# A minibinder against a DUF35 domain-containing protein

Target, a DUF35 domain-containing protein from Pseudomonadota (possibly a single domain of it): MSSVQTEIPLDPNSRPHWEAATRGVLLVQRCTDCGTHRFPAAWQCAHCHGRNAEWVALSGLGRIESFCTFHKAYWPSVRDQLPYTVVQVMLDEGVRYMSSMAGNPGPQMQIGLRVRAWFDPVSPTLTLIRFAPADAPAPRS

Starting design, an 88-residue minibinder: GEEDEEVEAFLSALVSLAELIFGPAVARKAVKKKSKKEKRKMYRALKRIVKKYGLAENSDMSPALGLHAFLALDAGDDPEEGFDFKRQ

Predicted structure:
Amino acid sequence: MSSVQTEIPLDPNSRPHWEAATRGVLLVQRCTDCGTHRFPAAWQCAHCHGRNAEWVALSGLGRIESFCTFHKAYWPSVRDQLPYTVVQVMLDEGVRYMSSMAGNPGPQMQIGLRVRAWFDPVSPTLTLIRFAPADAPAPRS
Amino acid sequence: GEEDEEVEAFLSALVSLAELIFGPAVARKAVKKKSKKEKRKMYRALKRIVKKYGLAENSDMSPALGLHAFLALDAGDDPEEGFDFKRQ
């Protein structure tokens, strides 16, 4: 399916994020000049243009701002998981994160839904960060 | 041209999203071996979808719709079908 070579993140500057995901931690940059959180990693803060940042762990809690549910599969990885829902999450710390819901959220799916990060170990070396309704156990994907 | 720069910027956003949802291996495959003409065709399909749903082209959800359109055209399917979208 995947080799270790092809599972290396596309952006080496985001490597801390992906390493932390394997430990169940949602790690993003925080500008040390103004406090703005951001992901993916960037050399300059979009808010204040400062060039100093630190990596910080976030709670994993947020709310759905938009979503799209897809009913067609063009990848083997989603063929048995239809429908899948891509989400834009506003994390509590004020940074947006794009991902998918873990499993089928059912009738709870709506703008403003409270969600929590769900860490999906898709291989020994890669964990994706998905979201599930905050008030329910994460489904098995 | 300027459209080509817009297409490449969009594809960069699309690849980043594919990595977050499906992982880097899928993201690398998503754009591999596409000609400039194919990339432009797929970007133009995205613009039709964005117009149909009244979205700004720079909406955070546009890369997801673009990835769908990209894959649908590659598979010979209709890029404007197969999804339900909700926005803030």

The site ran from the target's N-terminal segment (Ile8 to Leu10), across a largely hydrophobic surface (Trp18, Val86, Met98), to an aromatic loop (Tyr74, Trp75). The binder covered these with helices 1, 2 and 4, while its C-terminal tail made backbone hydrogen bonds along the target strand around Phe67 and Thr69.

All structures and binding outcomes here came from prediction, and none was measured. In each round, a script edited the running best, meaning the best binder design so far.

## Helix 2, the tail and their neighbours

Round 1 changed valine 26 to histidine and lysine 86 to glutamine, and the running best remained the better predicted binder. Binder residue 26 still met target Trp75, and residue 86 kept its backbone bond to target Phe67 while adding contact with target Ile111. However, binder Glu19 and Arg28 lost their hydrogen bonds to the target's N-terminal backbone, suggesting an indirect cost.

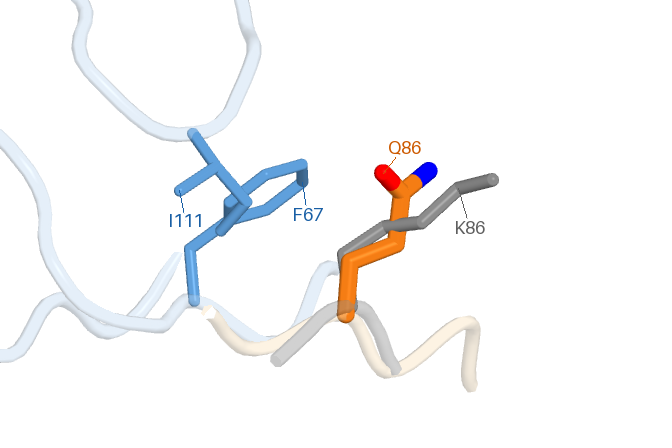
Lysine 86 to glutamine, with the old side chain in gray, the new one in orange, and target Phe67 and Ile111 in blue. Only one of the repeated predictions is pictured each time, with dashes for its possible hydrogen bonds; a bond that most other predictions lack is treated as absent in the text.

The round 2 variant, alanine 25 to leucine with phenylalanine 83 to glutamate, was predicted to be far less able to bind. Neither residue at binder position 25 made steady contact. Binder Phe83 had rested against target Cys68 and Phe70, whereas the glutamate found no lasting partner, and the binder shifted on the target. A charge probably suited that nonpolar patch poorly.

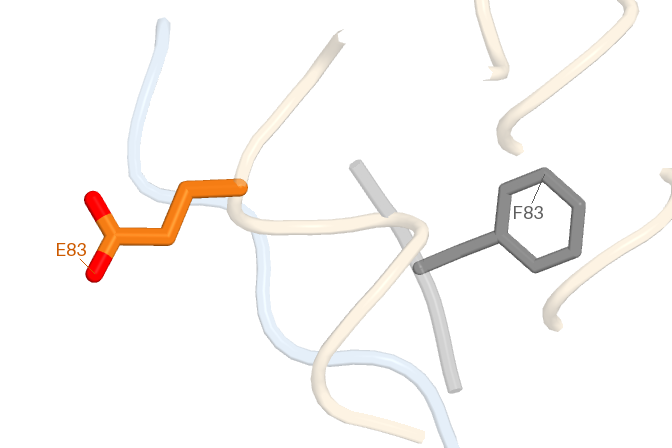
Phenylalanine 83 to glutamate, with the old binder overlaid on the new pose.

With arginine 28 to glutamine, aspartate 77 to leucine and phenylalanine 83 to leucine, the round 3 design was expected to bind worse. Binder Leu83 preserved the contacts with target Cys68 and Phe70. But binder Gln28 lacked the arginine's hydrogen bond to the target Ile8 backbone, and binder Leu77 could not replace the aspartate's bond to target Tyr74. These polar losses may have outweighed a new salt bridge from binder Glu81 to target Lys72.

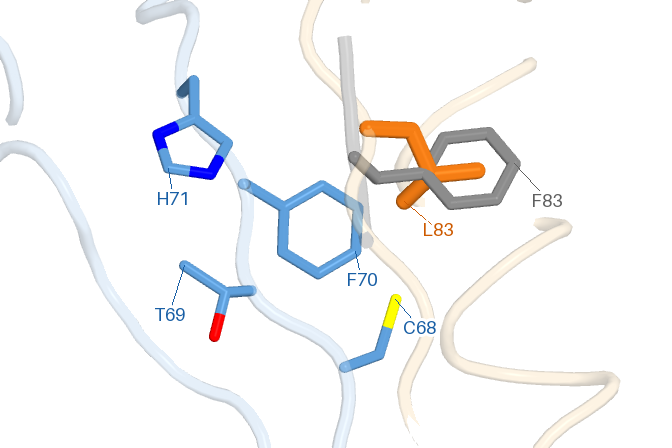
Phenylalanine 83 to leucine beside target Cys68, Thr69, Phe70 and His71.

Round 4 combined glutamate 19 to isoleucine, alanine 25 to glutamate and aspartate 77 to tyrosine, and computed target engagement fell sharply. Binder Ile19 still touched target Leu10 but had no polar side chain to bond with its backbone. Binder Glu25 only grazed target Ser77, and binder Tyr77 met target Tyr74 without the former hydrogen bond. Binder Arg28 also lost its bond to target Ile8, again pointing to polar anchoring.

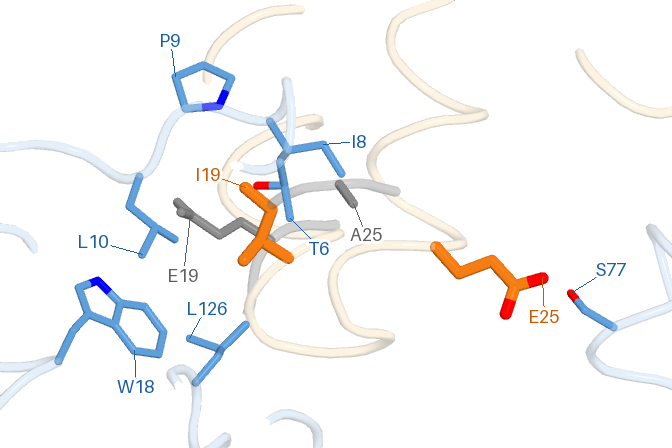
Glutamate 19 to isoleucine and alanine 25 to glutamate, with target residues including Ile8, Leu10, Trp18 and Ser77.

In round 5, the binder with valine 26 to isoleucine and arginine 28 to valine was predicted to bind less avidly than the running best. The isoleucine stayed against target Trp75. The short valine at 28, however, lost both the bond to target Ile8 and the contact with target Leu10, making it the likelier cause.

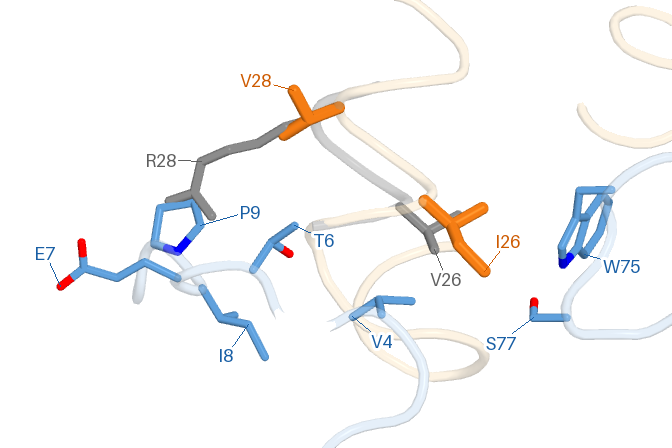
Arginine 28 to valine and valine 26 to isoleucine, with target residues including Thr6, Ile8 and Trp75.

Round 6 tried arginine 28 to leucine and aspartate 84 to histidine, which left the running best ahead in predicted binding. Binder Leu28 reached target Leu10 but made no bond to target Ile8. Binder His84 kept the backbone pairing with target Thr69 but lost the hydrogen bond to target His71. The surviving contacts apparently could not compensate.

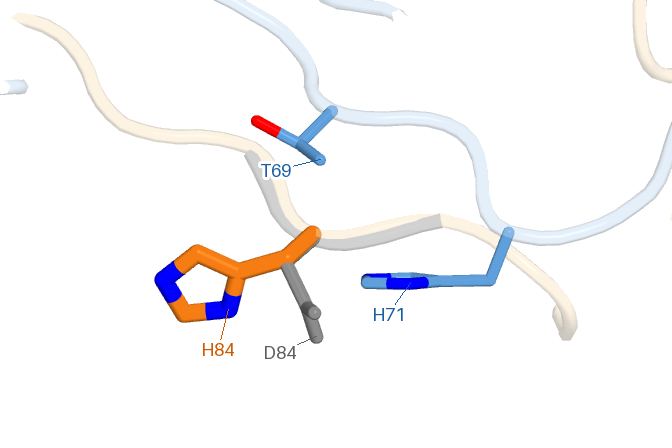
Aspartate 84 to histidine beside target Thr69 and His71.

## Helix 4 and the target's aromatic loop

With leucine 71 to methionine and phenylalanine 85 to isoleucine, the round 7 design was expected to bind better, and it became the running best. The target partners were unchanged: Tyr74 and Trp75 for the methionine, Cys68 for the isoleucine. Nearby, binder Ala64 and Leu65 gained contact with target Phe70. A more flexible side chain at 71 or a smaller one at 85 may have let helix 4 settle closer.

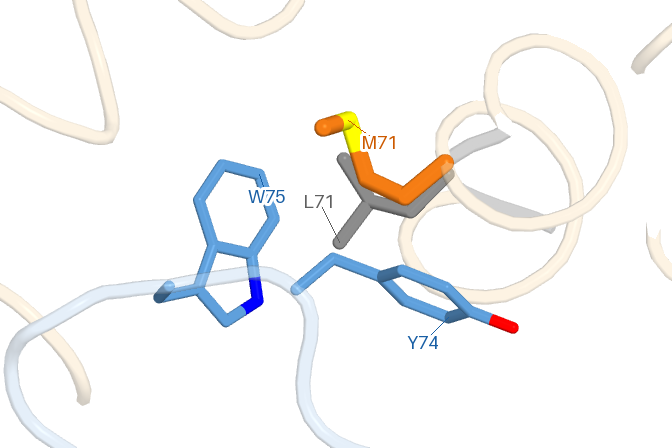
Leucine 71 to methionine beside target Tyr74 and Trp75.

The round 8 variant, alanine 25 to lysine with valine 26 to histidine, was modelled as much less able to bind. In the running best, binder Ala25 lay against target Thr6 and shared a backbone hydrogen bond with it. The lysine met target Ser77 instead, while binder His26 lost steady contact with target Trp75. Binder Arg28 also let go of the target Ile8 backbone, suggesting that helix 2 was poorly seated.

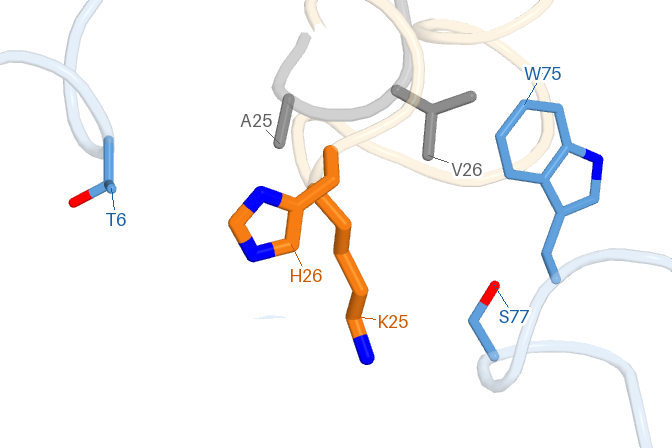
Alanine 25 to lysine and valine 26 to histidine, with target Thr6, Trp75 and Ser77.

Round 9 repeated valine 26 to histidine and lysine 86 to glutamine on the updated design, and the running best was still the better predicted binder. The histidine touched target Trp75, and the glutamine held target Phe67 but lost target Ile111. Binder Pro24 and Ala25 slipped from target Glu7 and Thr6. As in round 1, the cost may have fallen on the target's N-terminal segment.

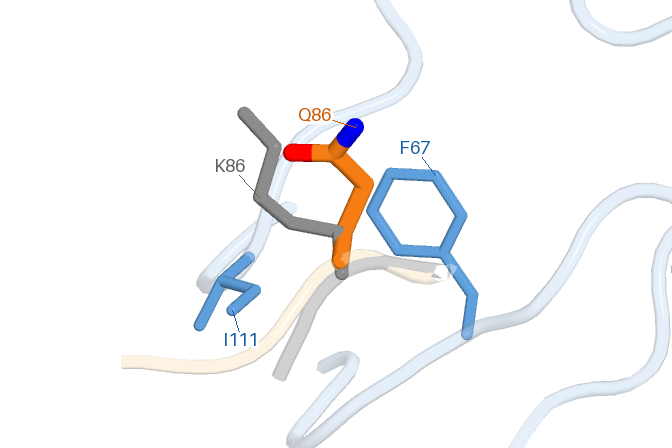
Lysine 86 to glutamine beside target Phe67 and Ile111.

## The central surface and the target's N-terminal segment

With isoleucine 21 to tryptophan and alanine 75 to isoleucine, the round 10 design was predicted to bind far worse. Both larger residues kept their target partners: Val86, Ser99 and Arg130 for the tryptophan, Tyr74 for the isoleucine. Binder Ala25 no longer nestled against target Thr6. Crowding was possible, but the contacts did not explain so large a drop.

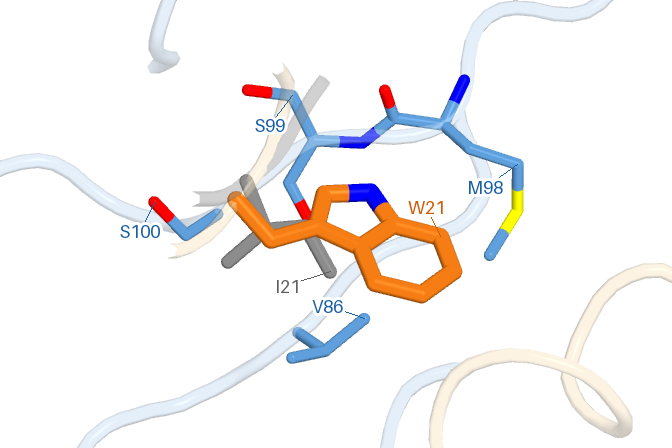
Isoleucine 21 to tryptophan among target Val86, Met98, Ser99 and Ser100.

Round 11 combined methionine 61 to tyrosine, phenylalanine 83 to serine and aspartate 84 to tyrosine, and computed engagement was greatly reduced. Binder Met61 had fitted among target Ser66, Phe67, Cys68, Val86, Val87 and Met98, where its rigid replacement made no steady contact. Binder Ser83 only brushed the target, and binder residue 84 traded its hydrogen bonds for contact with target Cys68. Losing these anchors together probably displaced the binder.

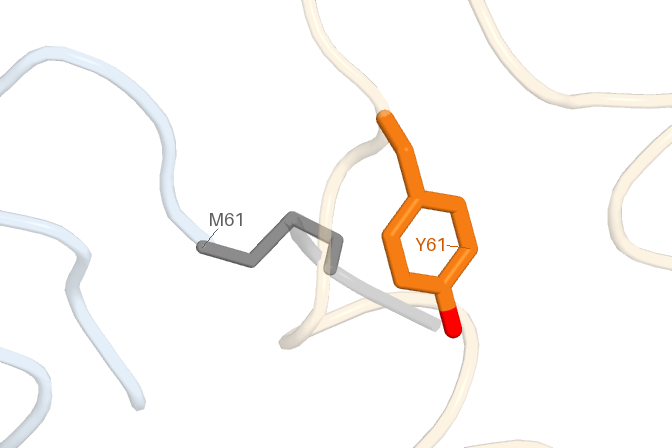
Methionine 61 to tyrosine, with the old binder overlaid on the new pose.

In round 12, the binder with glutamate 19 to glutamine and arginine 28 to lysine was expected to bind less avidly. Binder Gln19 kept the bond to the target Leu10 backbone but lost target Trp18. Binder Arg28 had bonded to the backbone of target Thr6 and Ile8, whereas lysine merely skimmed target Leu10. Positive charge alone seemed a poor substitute for arginine's long, branched hydrogen-bond donor.

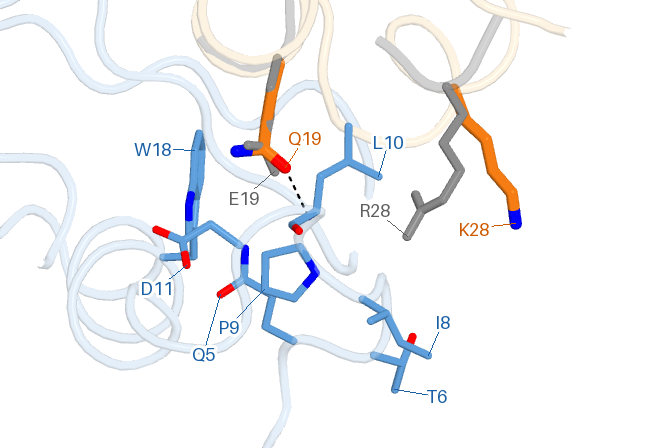
Glutamate 19 to glutamine and arginine 28 to lysine, with target residues including Thr6, Ile8, Leu10 and Trp18.

Round 13 changed phenylalanine 22 to tryptophan and isoleucine 85 back to phenylalanine, and the running best kept its lead in predicted binding. Binder residue 22 still met target Trp75, Val78 and Tyr84, and residue 85 still met target Cys68. Binder Ala27 lost target Leu10. Both edits added bulk, but the contacts offered little explanation.

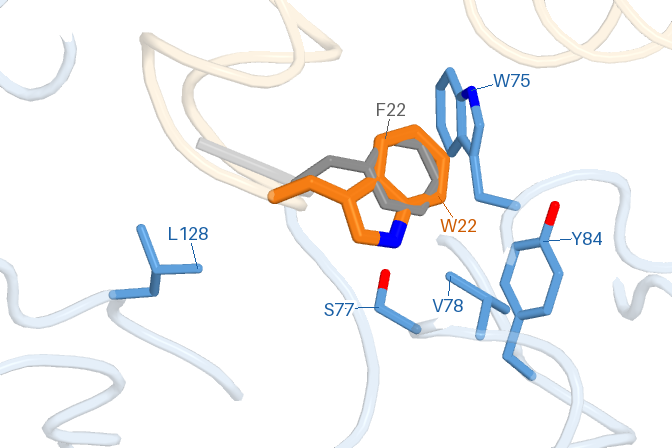
Phenylalanine 22 to tryptophan, with target residues including Trp75, Val78 and Tyr84.

With glutamate 19 to glutamine, aspartate 60 to proline and lysine 86 to glutamine, the round 14 design was modelled as better able to bind, and all three edits were carried forward. Binder Gln19 and Gln86 kept their bonds to target Leu10 and Phe67. Binder Pro60 touched target Gln88 without the aspartate's hydrogen bond, and binder Ile21 gained target Ser100. Proline may have stiffened the loop entering helix 4. The other two edits had appeared in losing variants, but no round isolated the proline.

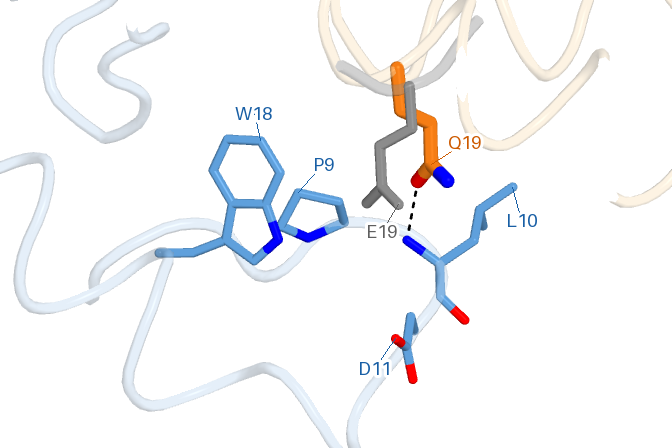
Glutamate 19 to glutamine beside target Pro9, Leu10, Asp11 and Trp18.

## Helix 1 and the tail backbone

Round 15 changed leucine 20 to phenylalanine and aspartate 84 to glutamate, and the design was predicted to bind worse. Binder Glu84 preserved the bonds to target Thr69 and His71. Binder Phe20 reached target Ser14, His17 and Pro40 but left target Met98. Binder Leu17 left it too, and binder Ile21 lost its backbone bond to target Arg130. The larger ring may have drawn helix 1 off the central surface.

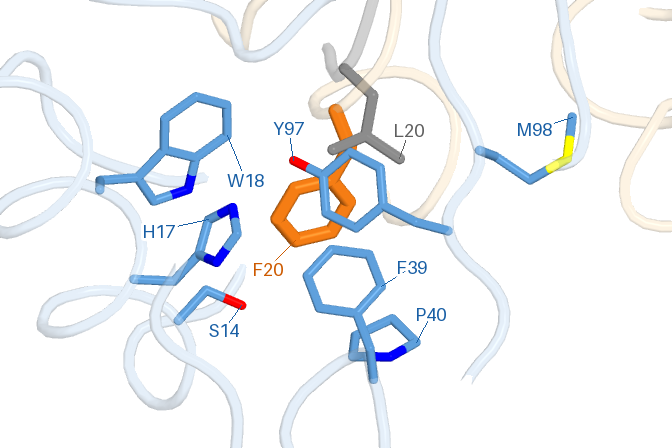
Leucine 20 to phenylalanine, with target residues including His17, Trp18, Phe39 and Met98.

Round 16 combined lysine 29 to tyrosine, aspartate 74 to phenylalanine and glycine 82 to leucine, and computed engagement dropped steeply. Binder Lys29 had touched target Trp75, binder Asp74 had hydrogen-bonded to it, and binder Gly82 had paired with the backbone of target His71 and Lys72. The variant could not be placed reliably on the target, so any explanation was tentative. The tail may have needed a backbone shape that glycine adopts most easily.

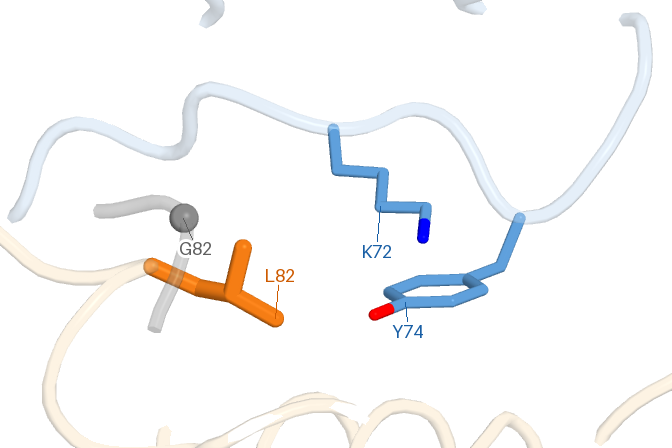
Glycine 82 to leucine, with target Lys72 and Tyr74.

In round 17, the binder with glutamine 19 to glutamate and isoleucine 21 to valine was expected to bind more avidly, and both edits were kept. The restored glutamate regained target Trp18 and still bonded to target Leu10. The valine exchanged target Ser100 for Val86 while retaining target Ser99 and Arg130, and binder Leu20 gained target Tyr97. Helix 1 may have fitted more snugly, though neither edit was tested alone.

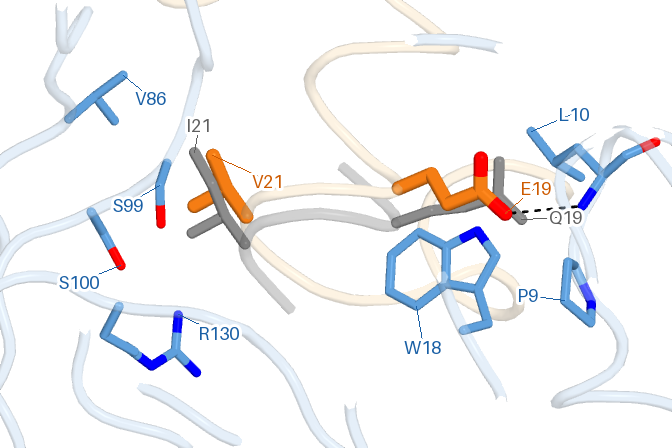
Isoleucine 21 to valine and glutamine 19 to glutamate, with target residues including Leu10, Trp18, Val86 and Arg130.

## The whole interface

The round 17 design was the best overall, with far better predicted binding than the start. It carried isoleucine 21 to valine, aspartate 60 to proline, leucine 71 to methionine, phenylalanine 85 to isoleucine and lysine 86 to glutamine.

Final design: GEEDEEVEAFLSALVSLAELVFGPAVARKAVKKKSKKEKRKMYRALKRIVKKYGLAENSPMSPALGLHAFMALDAGDDPEEGFDIQRQ

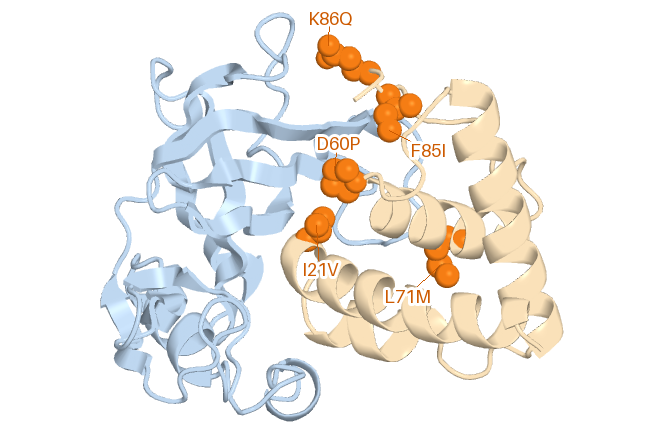
The final complex, with the target in pale blue, the binder in pale orange and side chains that differ from the start as orange spheres.

Because edits always came in groups, preferences at single positions remained inferences. At the target's N-terminal segment, the predictions favored binder Glu19 and Arg28 as hydrogen-bond partners for the backbone, with a small Ala25 alongside. On the central surface, they favored moderately sized hydrophobic residues, namely binder Leu20, Val21 and Met61, with Pro60 adjacent. Around the target's aromatic loop, they favored nonpolar binder Phe22, Val26, Met71 and Ala75, plus Asp77 as a polar partner for target Lys72 and Tyr74. Along the target strand, they favored a backbone-paired binder tail with Gly82 and Asp84, and with hydrophobic Phe83 and Ile85 over the patch formed by target Cys68 and Phe70.

The predictions disfavored variants that replaced binder Arg28, put histidine at 26 or a polar residue at 83, or introduced bulky rings at 20, 21, 22 or 61. Overall, they favored compact hydrophobic side chains bordered by intact hydrogen bonds.